# Reading a minibinder interface on 5-oxoprolinase subunit B

The starting design is a 64-residue minibinder with three helices, and it lays its long middle helix across 5-oxoprolinase subunit B from Bacillus subtilis.

Target sequence: MTVRYQIEQLGDSAMMIRFGEEINEQVNGIVHAAAAYIEEQPFPGFIECIPAFTSLTVFYDMYEVYKHLPQGISSPFESVKRDVEERLAEIAEDYEVNRRIVEIPVCYGGEFGPDLEEVAKINQLSPEEVIDIHTNGEYVVYMLGFAPGFPFLGGMSKRIAAPRKSSPRPSIPAGSVGIAGLQTGVYPISTPGGWQLIGKTPLALFRPQENPPTLLRAGDIVKFVRISEKDYHAYKEESN

Starting binder: MKEFMKKLSKDDQQKFAIRYDALFAKYFDKGDELLDKPGISYADFRRLGRQFNAELDELIKKFQ

Folding the sequences together gives this model.
């Protein structure tokens, strides 16, 4: 299986590798894998990779590349392009095993998810069907949001979509799992908010005294795993 | 945020929550729009985050 891409030159000292035009979890995973492969075995003159959602920008020192040009190659760009293409060829064999999967335990409904019944009603589903759809999803962390640690997730089913509440809550507990529009996420800290709350996790997504202070990273795959109320409280006791 | 919110009257808590949620939704929608554009970088998202935090700081000042 081959990785599909297009390489564009960006001035004298960078290139962009495009893996797709539309964001999806497979393409995003390839971007992060490509960055890792190049960073682990850098070519002469390599400076850094900067991943985006569907592309990777590779920066290099043109002069250092020029000093190491292979025989028969007269431009730094062509030399780097060849090196990059060799690394990308190696990725195709190992791609699917490179992403970190983070399981997030969630107690759904009741006091933990006071809006679960409303989300179910809006979508003509039972609460159990909402939970099943939510937990069967695989969610790509595209970015940690601007509330510290709030994940920007992709991949939620349209079948459980619900609008933001017209009257937001003044205080949403940290760990609350919500739905707004076509998005799902977890509140890492207590803030006001209008997302429909369907459950709550006992895990701390943001611990400012730790390094790194966030549980999740861009490129992670999130799986929500249903737990009982008893298990929720057991998790809280152990993590204290 | 929690301690800040507790100092507000119940009416001001609700007014702040409405303004906060609108601000959060505005920037979350801007993030969604960025996801549809080719060549968008993590730096573009970080810039949105700085803008959100600046507006949030101004909002908090109005309630202090």
């Amino acid at each position: 299986m081959t990785v599909r891409y297009q390489i564009e030159q960006l001035g004298d000292s960078a290139m962009m590798i495009r893996f797709g035009e539309e964001i999806n979890e497979q393409v995003n995973g390839i971007v992060h894998a490509a960055a890792a492969y190049i960073e682990e075995q850098p070519f002469p003159g390599f400076i850094e990779c900067i991943p985006a959602f569907t592309s990777l920008t590779v920066f290099y020192d043109m002069y250092e590349v020029y000093k190491h040009l292979p025989q028969g190659i007269s431009s730094p760009f062509e030399s780097v392009k060849r090196d990059v293409e060799e690394r990308l060829a190696e990725i195709a064999e190992d791609y699917e095993v490179n992403r970190r999967i983070v399981e997030i335990p969630v107690c759904y409904g009741g006091e933990f998810g006071p809006d679960l019944e409303e989300v179910a009603k809006i979508n003509q589903l039972s609460p159990e069907e909402v939970i099943d759809i939510h937990t069967n999803g695989e969610y790509v962390v595209y970015m940690l949001g601007f509330a510290p640690g709030f994940p920007f997730l992709g991949g939620m089913s349209k079948r459980i979509a619900a609008p933001r509440k017209s009257s937001p809550r003044p205080s949403i507990p940290a760990g609350s799992v919500g739905i707004a529009g076509l998005q799902t996420g977890v509140y890492p800290i207590s803030t006001p908010g209008g997302w429909q709350l369907i459950g709550k996790t006992p895990l701390a997504l943001f611990r400012p005294q730790e390094n790194p202070p966030t549980l999740l990273r861009a490129g992670d795959i999130v799986k929500f795993v249903r737990i009982s109320e008893k298990d929720y409280h057991a998790y809280k006791e152990e993590s204290n | 945020m929690k301690e800040f919110m507790k100092k507000l009257s119940k009416d001001d808590q609700q007014k702040f929550a409405i303004r906060y949620d609108a601000l959060f939704a505005k920037y979350f929608d801007k993030g969604d729009e960025l996801l549809d554009k080719p060549g968008i970088s993590y730096a573009d998202f970080r810039r949105l985050g700085r803008q959100f935090n600046a507006e949030l700081d101004e909002l908090i000042k109005k309630f202090q």

Early in helix 2, binder residues F16, A17, I18 and Y20 rest against target loops carrying P168, P170 and P192. Farther along, binder F24 and F28 meet an aromatic patch formed by target F146, F150, F152 and W195. The following binder loop and helix 3 reach target F53 and M143.

Every structure and binding effect here is a model prediction, with no experimental measurement behind it. Each design makes one or more swaps in the binder and is compared with the baseline, the best design so far.

## 1. D to L at position 32

Swapping D to L at position 32 brings a large predicted gain. The aspartate in helix 2 hydrogen bonds to target Q183, whereas leucine packs against both Q183 and F152. A nonpolar side chain probably suits this aromatic edge better than a charge, which is costly to shield from water. L32 joins the baseline.

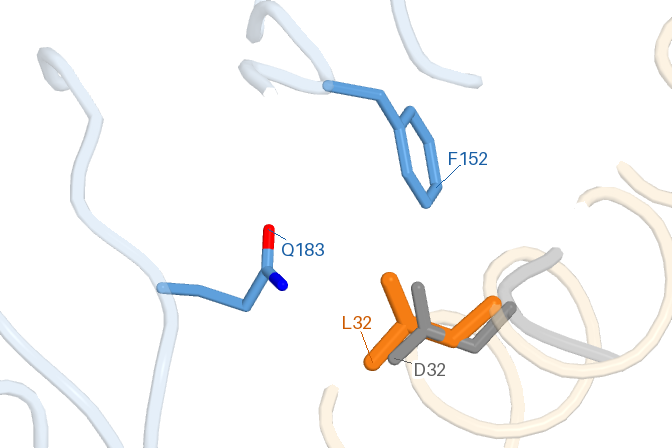
D to L at position 32, with the old side chain gray, the new one orange, and target F152 and Q183 blue. The close-ups each come from a single predicted structure, whose polar contacts are dashed; the text goes by what most predictions agree on, which may be fewer bonds.

## 2. S to Y at position 41

With S to Y at position 41, the predicted effect is neutral. The loop serine only grazes target A52, while tyrosine reaches I50 and hydrogen bonds to T57. Elsewhere, binder L48 picks up target F146 and binder F45 leaves target F53. The longer reach brings no clear benefit, so the baseline stays.

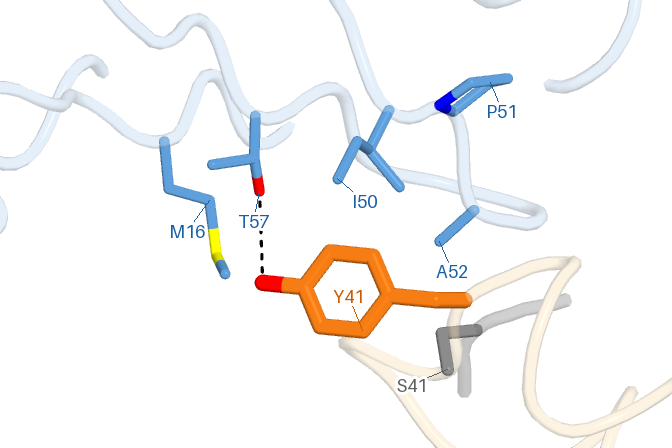
S to Y at position 41, near target I50, A52 and T57.

## 3. Swaps at positions 24, 35 and 42

Combining F to H at position 24, L to I at position 35 and Y to F at position 42 gives a poorer predicted binder. Histidine trades packing against target F146, F150 and W195 for a hydrogen bond to R164. Isoleucine exchanges target I23 for F152, and binder F42, lacking a hydroxyl, loses the hydrogen bond to target H32. Any of these could contribute, and none is kept here.

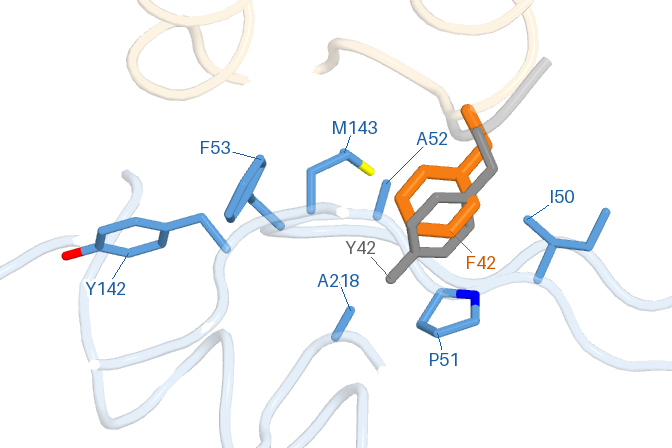
Y to F at position 42, among target I50, P51, A52 and M143.

## 4. Swaps at positions 2, 35 and 40

Together, K to E at position 2, L to I at position 35 and I to Y at position 40 are expected to help slightly. In helix 1, glutamate hydrogen bonds to target S190, where lysine has no lasting partner. Binder I35 again exchanges target I23 for F152, while loop position 40 gives up target F53 and merely brushes A52. The new hydrogen bond may contribute, but no swap is isolated. All three enter the baseline.

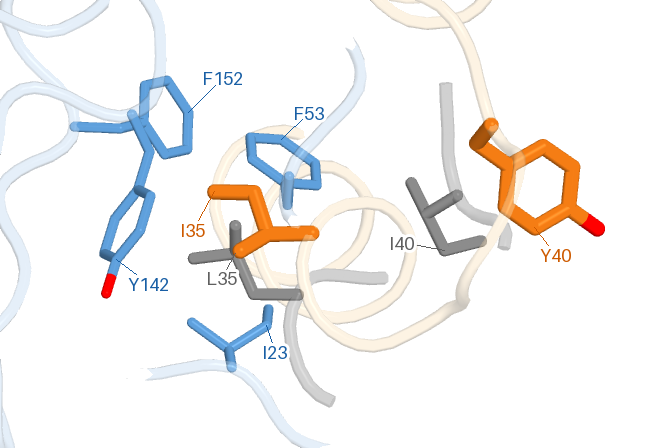
L to I at position 35 and I to Y at position 40, with target I23, F53, Y142 and F152.

## 5. Swaps at positions 38 and 41

The pairing of P to G at position 38 and S to T at position 41 is favored by the calculation. Glycine drops proline's faint contact with target T54, and threonine just reaches target M143. The larger change is at binder Y40, which now packs against target M143 and hydrogen bonds to the Y142 backbone. A more flexible loop may let that tyrosine settle. Both swaps carry forward.

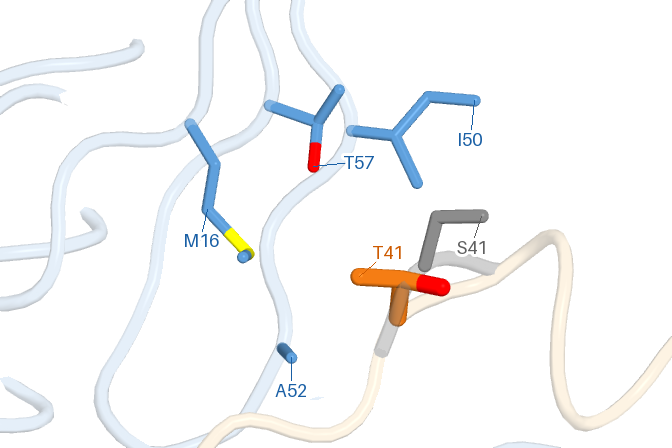
S to T at position 41, beside target M16, I50, A52 and T57.

## 6. Swaps at positions 13 and 24

Changing Q to F at position 13 and F to V at position 24 produces a large predicted loss. In the baseline, these residues touch target P170 and F150, respectively. The new design cannot be placed reliably, so contacts offer no explanation. Valine's low helix propensity is one possible factor.

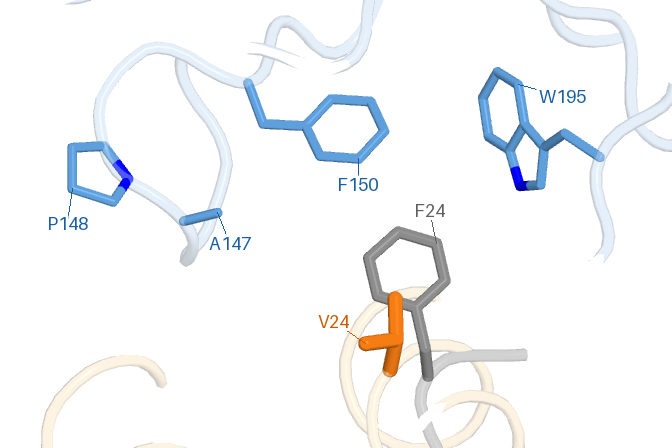
F to V at position 24, with target A147, P148, F150 and W195.

## 7. K to R at position 37

Swapping K to R at position 37 leaves predicted binding about the same. Lysine, at the end of helix 2, has no consistent target partner, and arginine only skims target E21. Keeping the charge at a peripheral site plausibly changes little. The baseline retains K37.

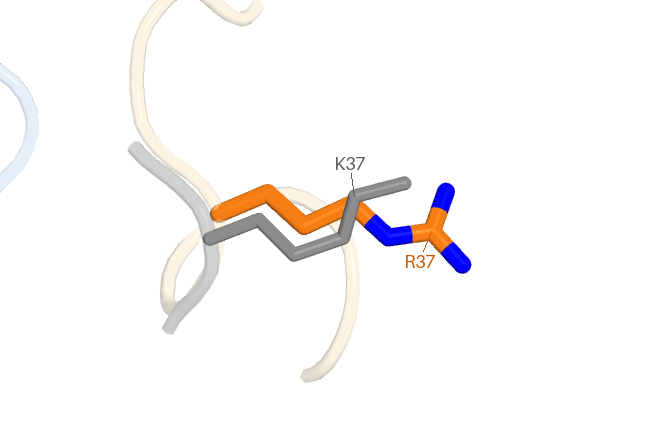
K to R at position 37, with no target residue near enough to draw.

## 8. Swaps at positions 24, 41 and 49

For F to D at position 24, T to S at position 41 and G to Q at position 49, the predicted effect is negative. Aspartate leaves target F150 for a salt bridge with R164, and serine loses a light touch on target M143. Glutamine, in helix 3, hydrogen bonds to the target G145 backbone and packs against F146. Meanwhile, binder Q13, Q14 and D21 lose contacts with the target loops, which may outweigh the additions. The baseline holds.

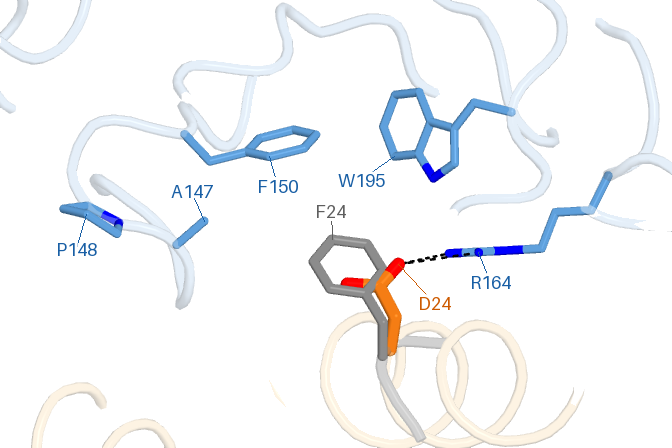
F to D at position 24, near target F150, R164 and W195.

## 9. Y to F at position 40

On its own, Y to F at position 40 is expected to hurt. The ring still meets target M143, but the hydrogen bond to the Y142 backbone disappears with the hydroxyl. The binder loop instead forms backbone hydrogen bonds with target I23 and N24. These apparently fail to compensate, suggesting that the hydroxyl anchors a useful loop arrangement. Y40 stays.

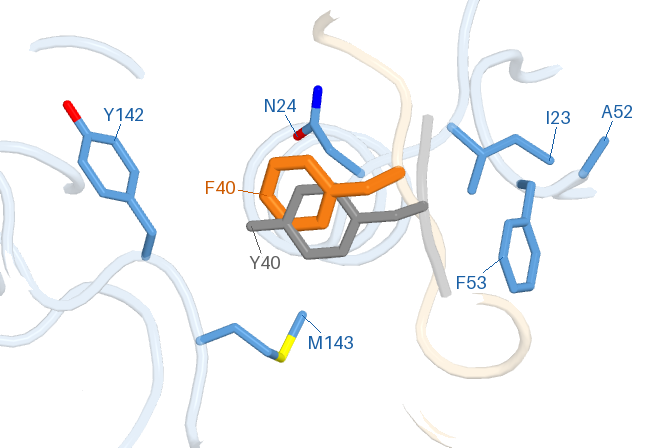
Y to F at position 40, with target I23, N24, Y142 and M143.

## 10. I to R at position 18

The calculation is largely indifferent to I to R at position 18. Both side chains lie against target P168 from helix 2. Arginine's hydrocarbon stem can probably stand in for isoleucine while its charged tip stays in water. The baseline keeps I18.

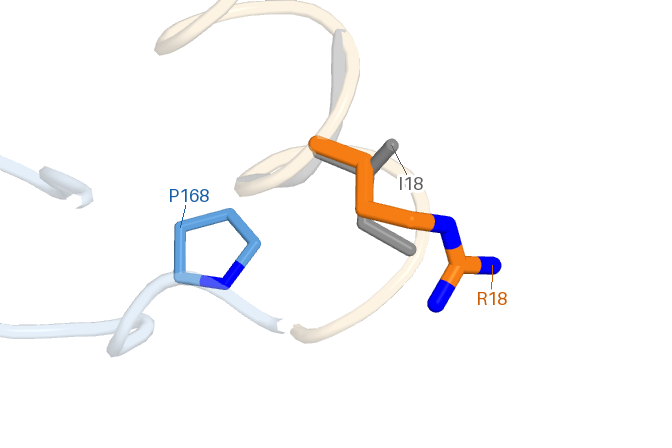
I to R at position 18, next to target P168.

## 11. Swaps at positions 5, 12 and 32

A design with M to Y at position 5, D to Q at position 12 and L to M at position 32 shows no clear predicted change. Tyrosine keeps the contact with target P170 and adds a hydrogen bond to its backbone, while position 12 remains off the interface. Methionine covers target F152 and Q183 as leucine does, consistent with a preference for nonpolar packing there. None is adopted.

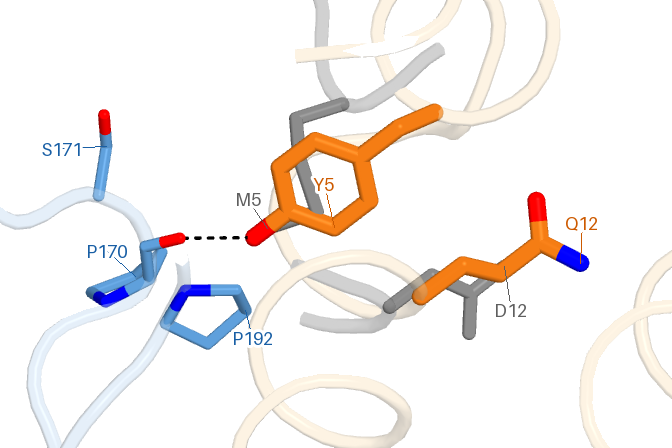
M to Y at position 5 and D to Q at position 12, with target P170, S171 and P192.

## 12. F to D at position 24

Made alone, F to D at position 24 has a neutral predicted effect. A salt bridge with target R164 replaces packing against F150, perhaps an even trade at a site between aromatic and charged neighbors. The loss in design 8 therefore likely involves its other swaps or their combination. F24 remains in the baseline.

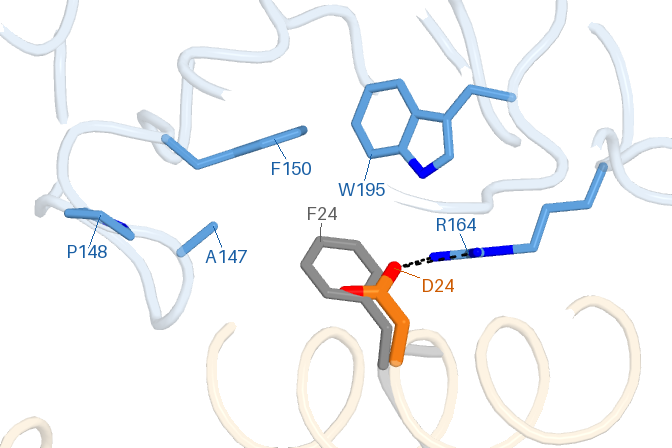
F to D at position 24, alongside target P148, F150, R164 and W195.

## 13. Swaps at positions 20, 52 and 53

The set of Y to W at position 20, F to K at position 52 and N to S at position 53 is disfavored by the calculation. Tryptophan retains target T191 and P192 and adds a hydrogen bond to the P192 backbone. In helix 3, lysine still touches target F146, and position 53 stays out of contact. Replacing a ring with a charge beside F146 may be costly, as may the contacts lost by binder A17, D21 and A25. The baseline is unchanged.

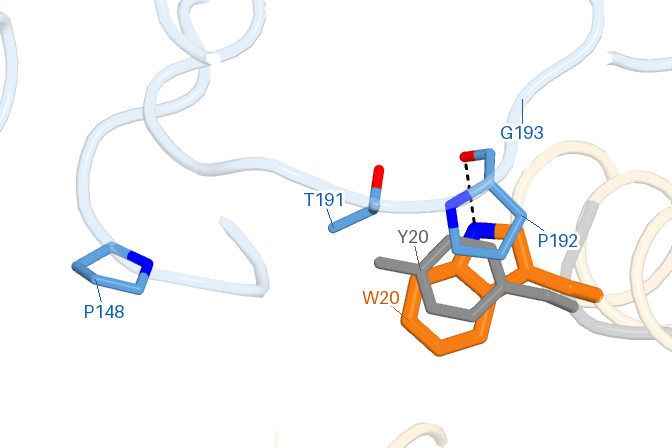
Y to W at position 20, near target P148, T191, P192 and G193.

## 14. Swaps at positions 17 and 45

With A to E at position 17 and F to W at position 45, the design is a far poorer predicted binder. The baseline alanine sits against target P170, and the phenylalanine against target M143 and F152. Larger side chains might crowd either site, but the modelled placement is too uncertain to show this. Both swaps are dropped.

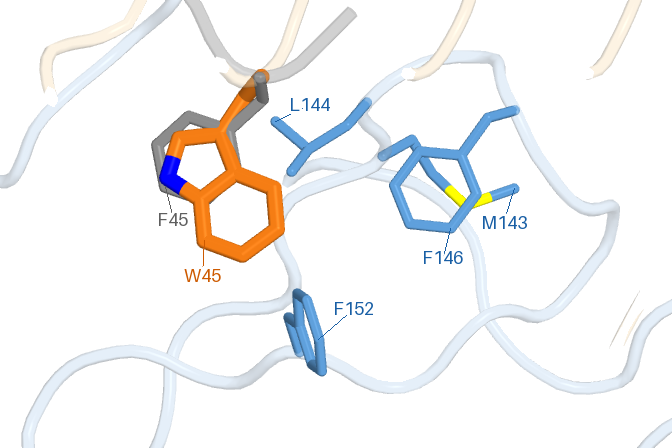
F to W at position 45, with target M143, L144, F146 and F152.

## 15. Swaps at positions 24 and 32

Pairing F to H at position 24 with L to Y at position 32 is expected neither to help nor to hurt. Histidine keeps target F150, adds F146 and W195, and hydrogen bonds to R164. Tyrosine preserves packing against target F152 and Q183 and bonds to the L153 backbone. The cost of burying polar groups may offset these additions. The baseline stands.

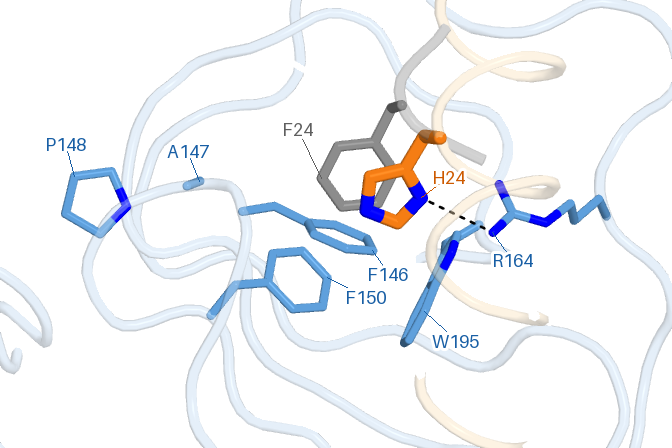
F to H at position 24, among target F146, F150, R164 and W195.

## 16. Swaps at positions 24, 28 and 35

For F to V at position 24, F to W at position 28 and I to Y at position 35, the predicted effect is strongly negative. Valine loses touch with target F150. Tryptophan stays on the aromatic patch and hydrogen bonds to target Q183, while tyrosine trades target F152 for F53 and bonds to Y142. Binder L32 loses target F152 and Q183, possibly displaced by its bulkier neighbors. Valine is a suspect too, as in design 6, but is never tested alone. None of the swaps is kept.

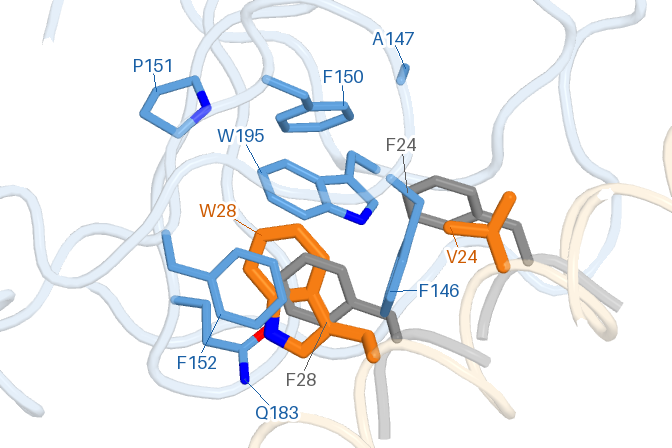
F to W at position 28 and F to V at position 24, with target F150, F152, Q183 and W195.

## What the target wants from a binder

Design 5 is the best overall, a far better predicted binder than the start, with a confidently modelled interface. It carries E2, L32, I35, G38, Y40 and T41.

Final binder: MEEFMKKLSKDDQQKFAIRYDALFAKYFDKGLELIDKGGYTYADFRRLGRQFNAELDELIKKFQ

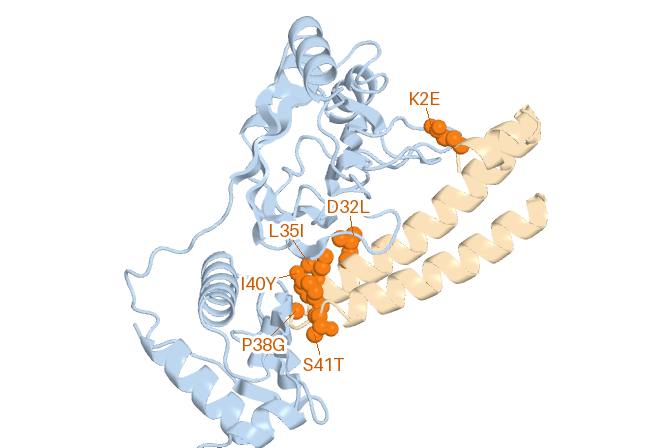
The whole final complex, with the target pale blue, the binder pale orange and side chains that differ from the start as orange spheres.

The predictions most clearly favor an uncharged packing residue at binder position 32, against target F152 and Q183. Leucine far outranks aspartate, and methionine and tyrosine are tolerated in combinations. At binder position 40 they favor tyrosine over phenylalanine, probably for its bond to the target Y142 backbone, which appears once G38 and T41 are in the loop.

Around these sites, binder F28, I35, F45 and F52 supply nonpolar cover for the target's aromatic surface. Binder F16, A17 and Y20 fit against the proline-rich loops, while binder D21 pairs with target R164. Position 18 accepts arginine, and position 24 accepts either phenylalanine or an aspartate that reaches R164.

The predictions argue against designs with valine at 24, lysine at 52, or added bulk at 17 and 45 or at 28 and 35, though all these warnings come from combined swaps. Extra hydrogen bonds often bring no predicted gain, so preserving the packing along helix 2 looks like the better priority.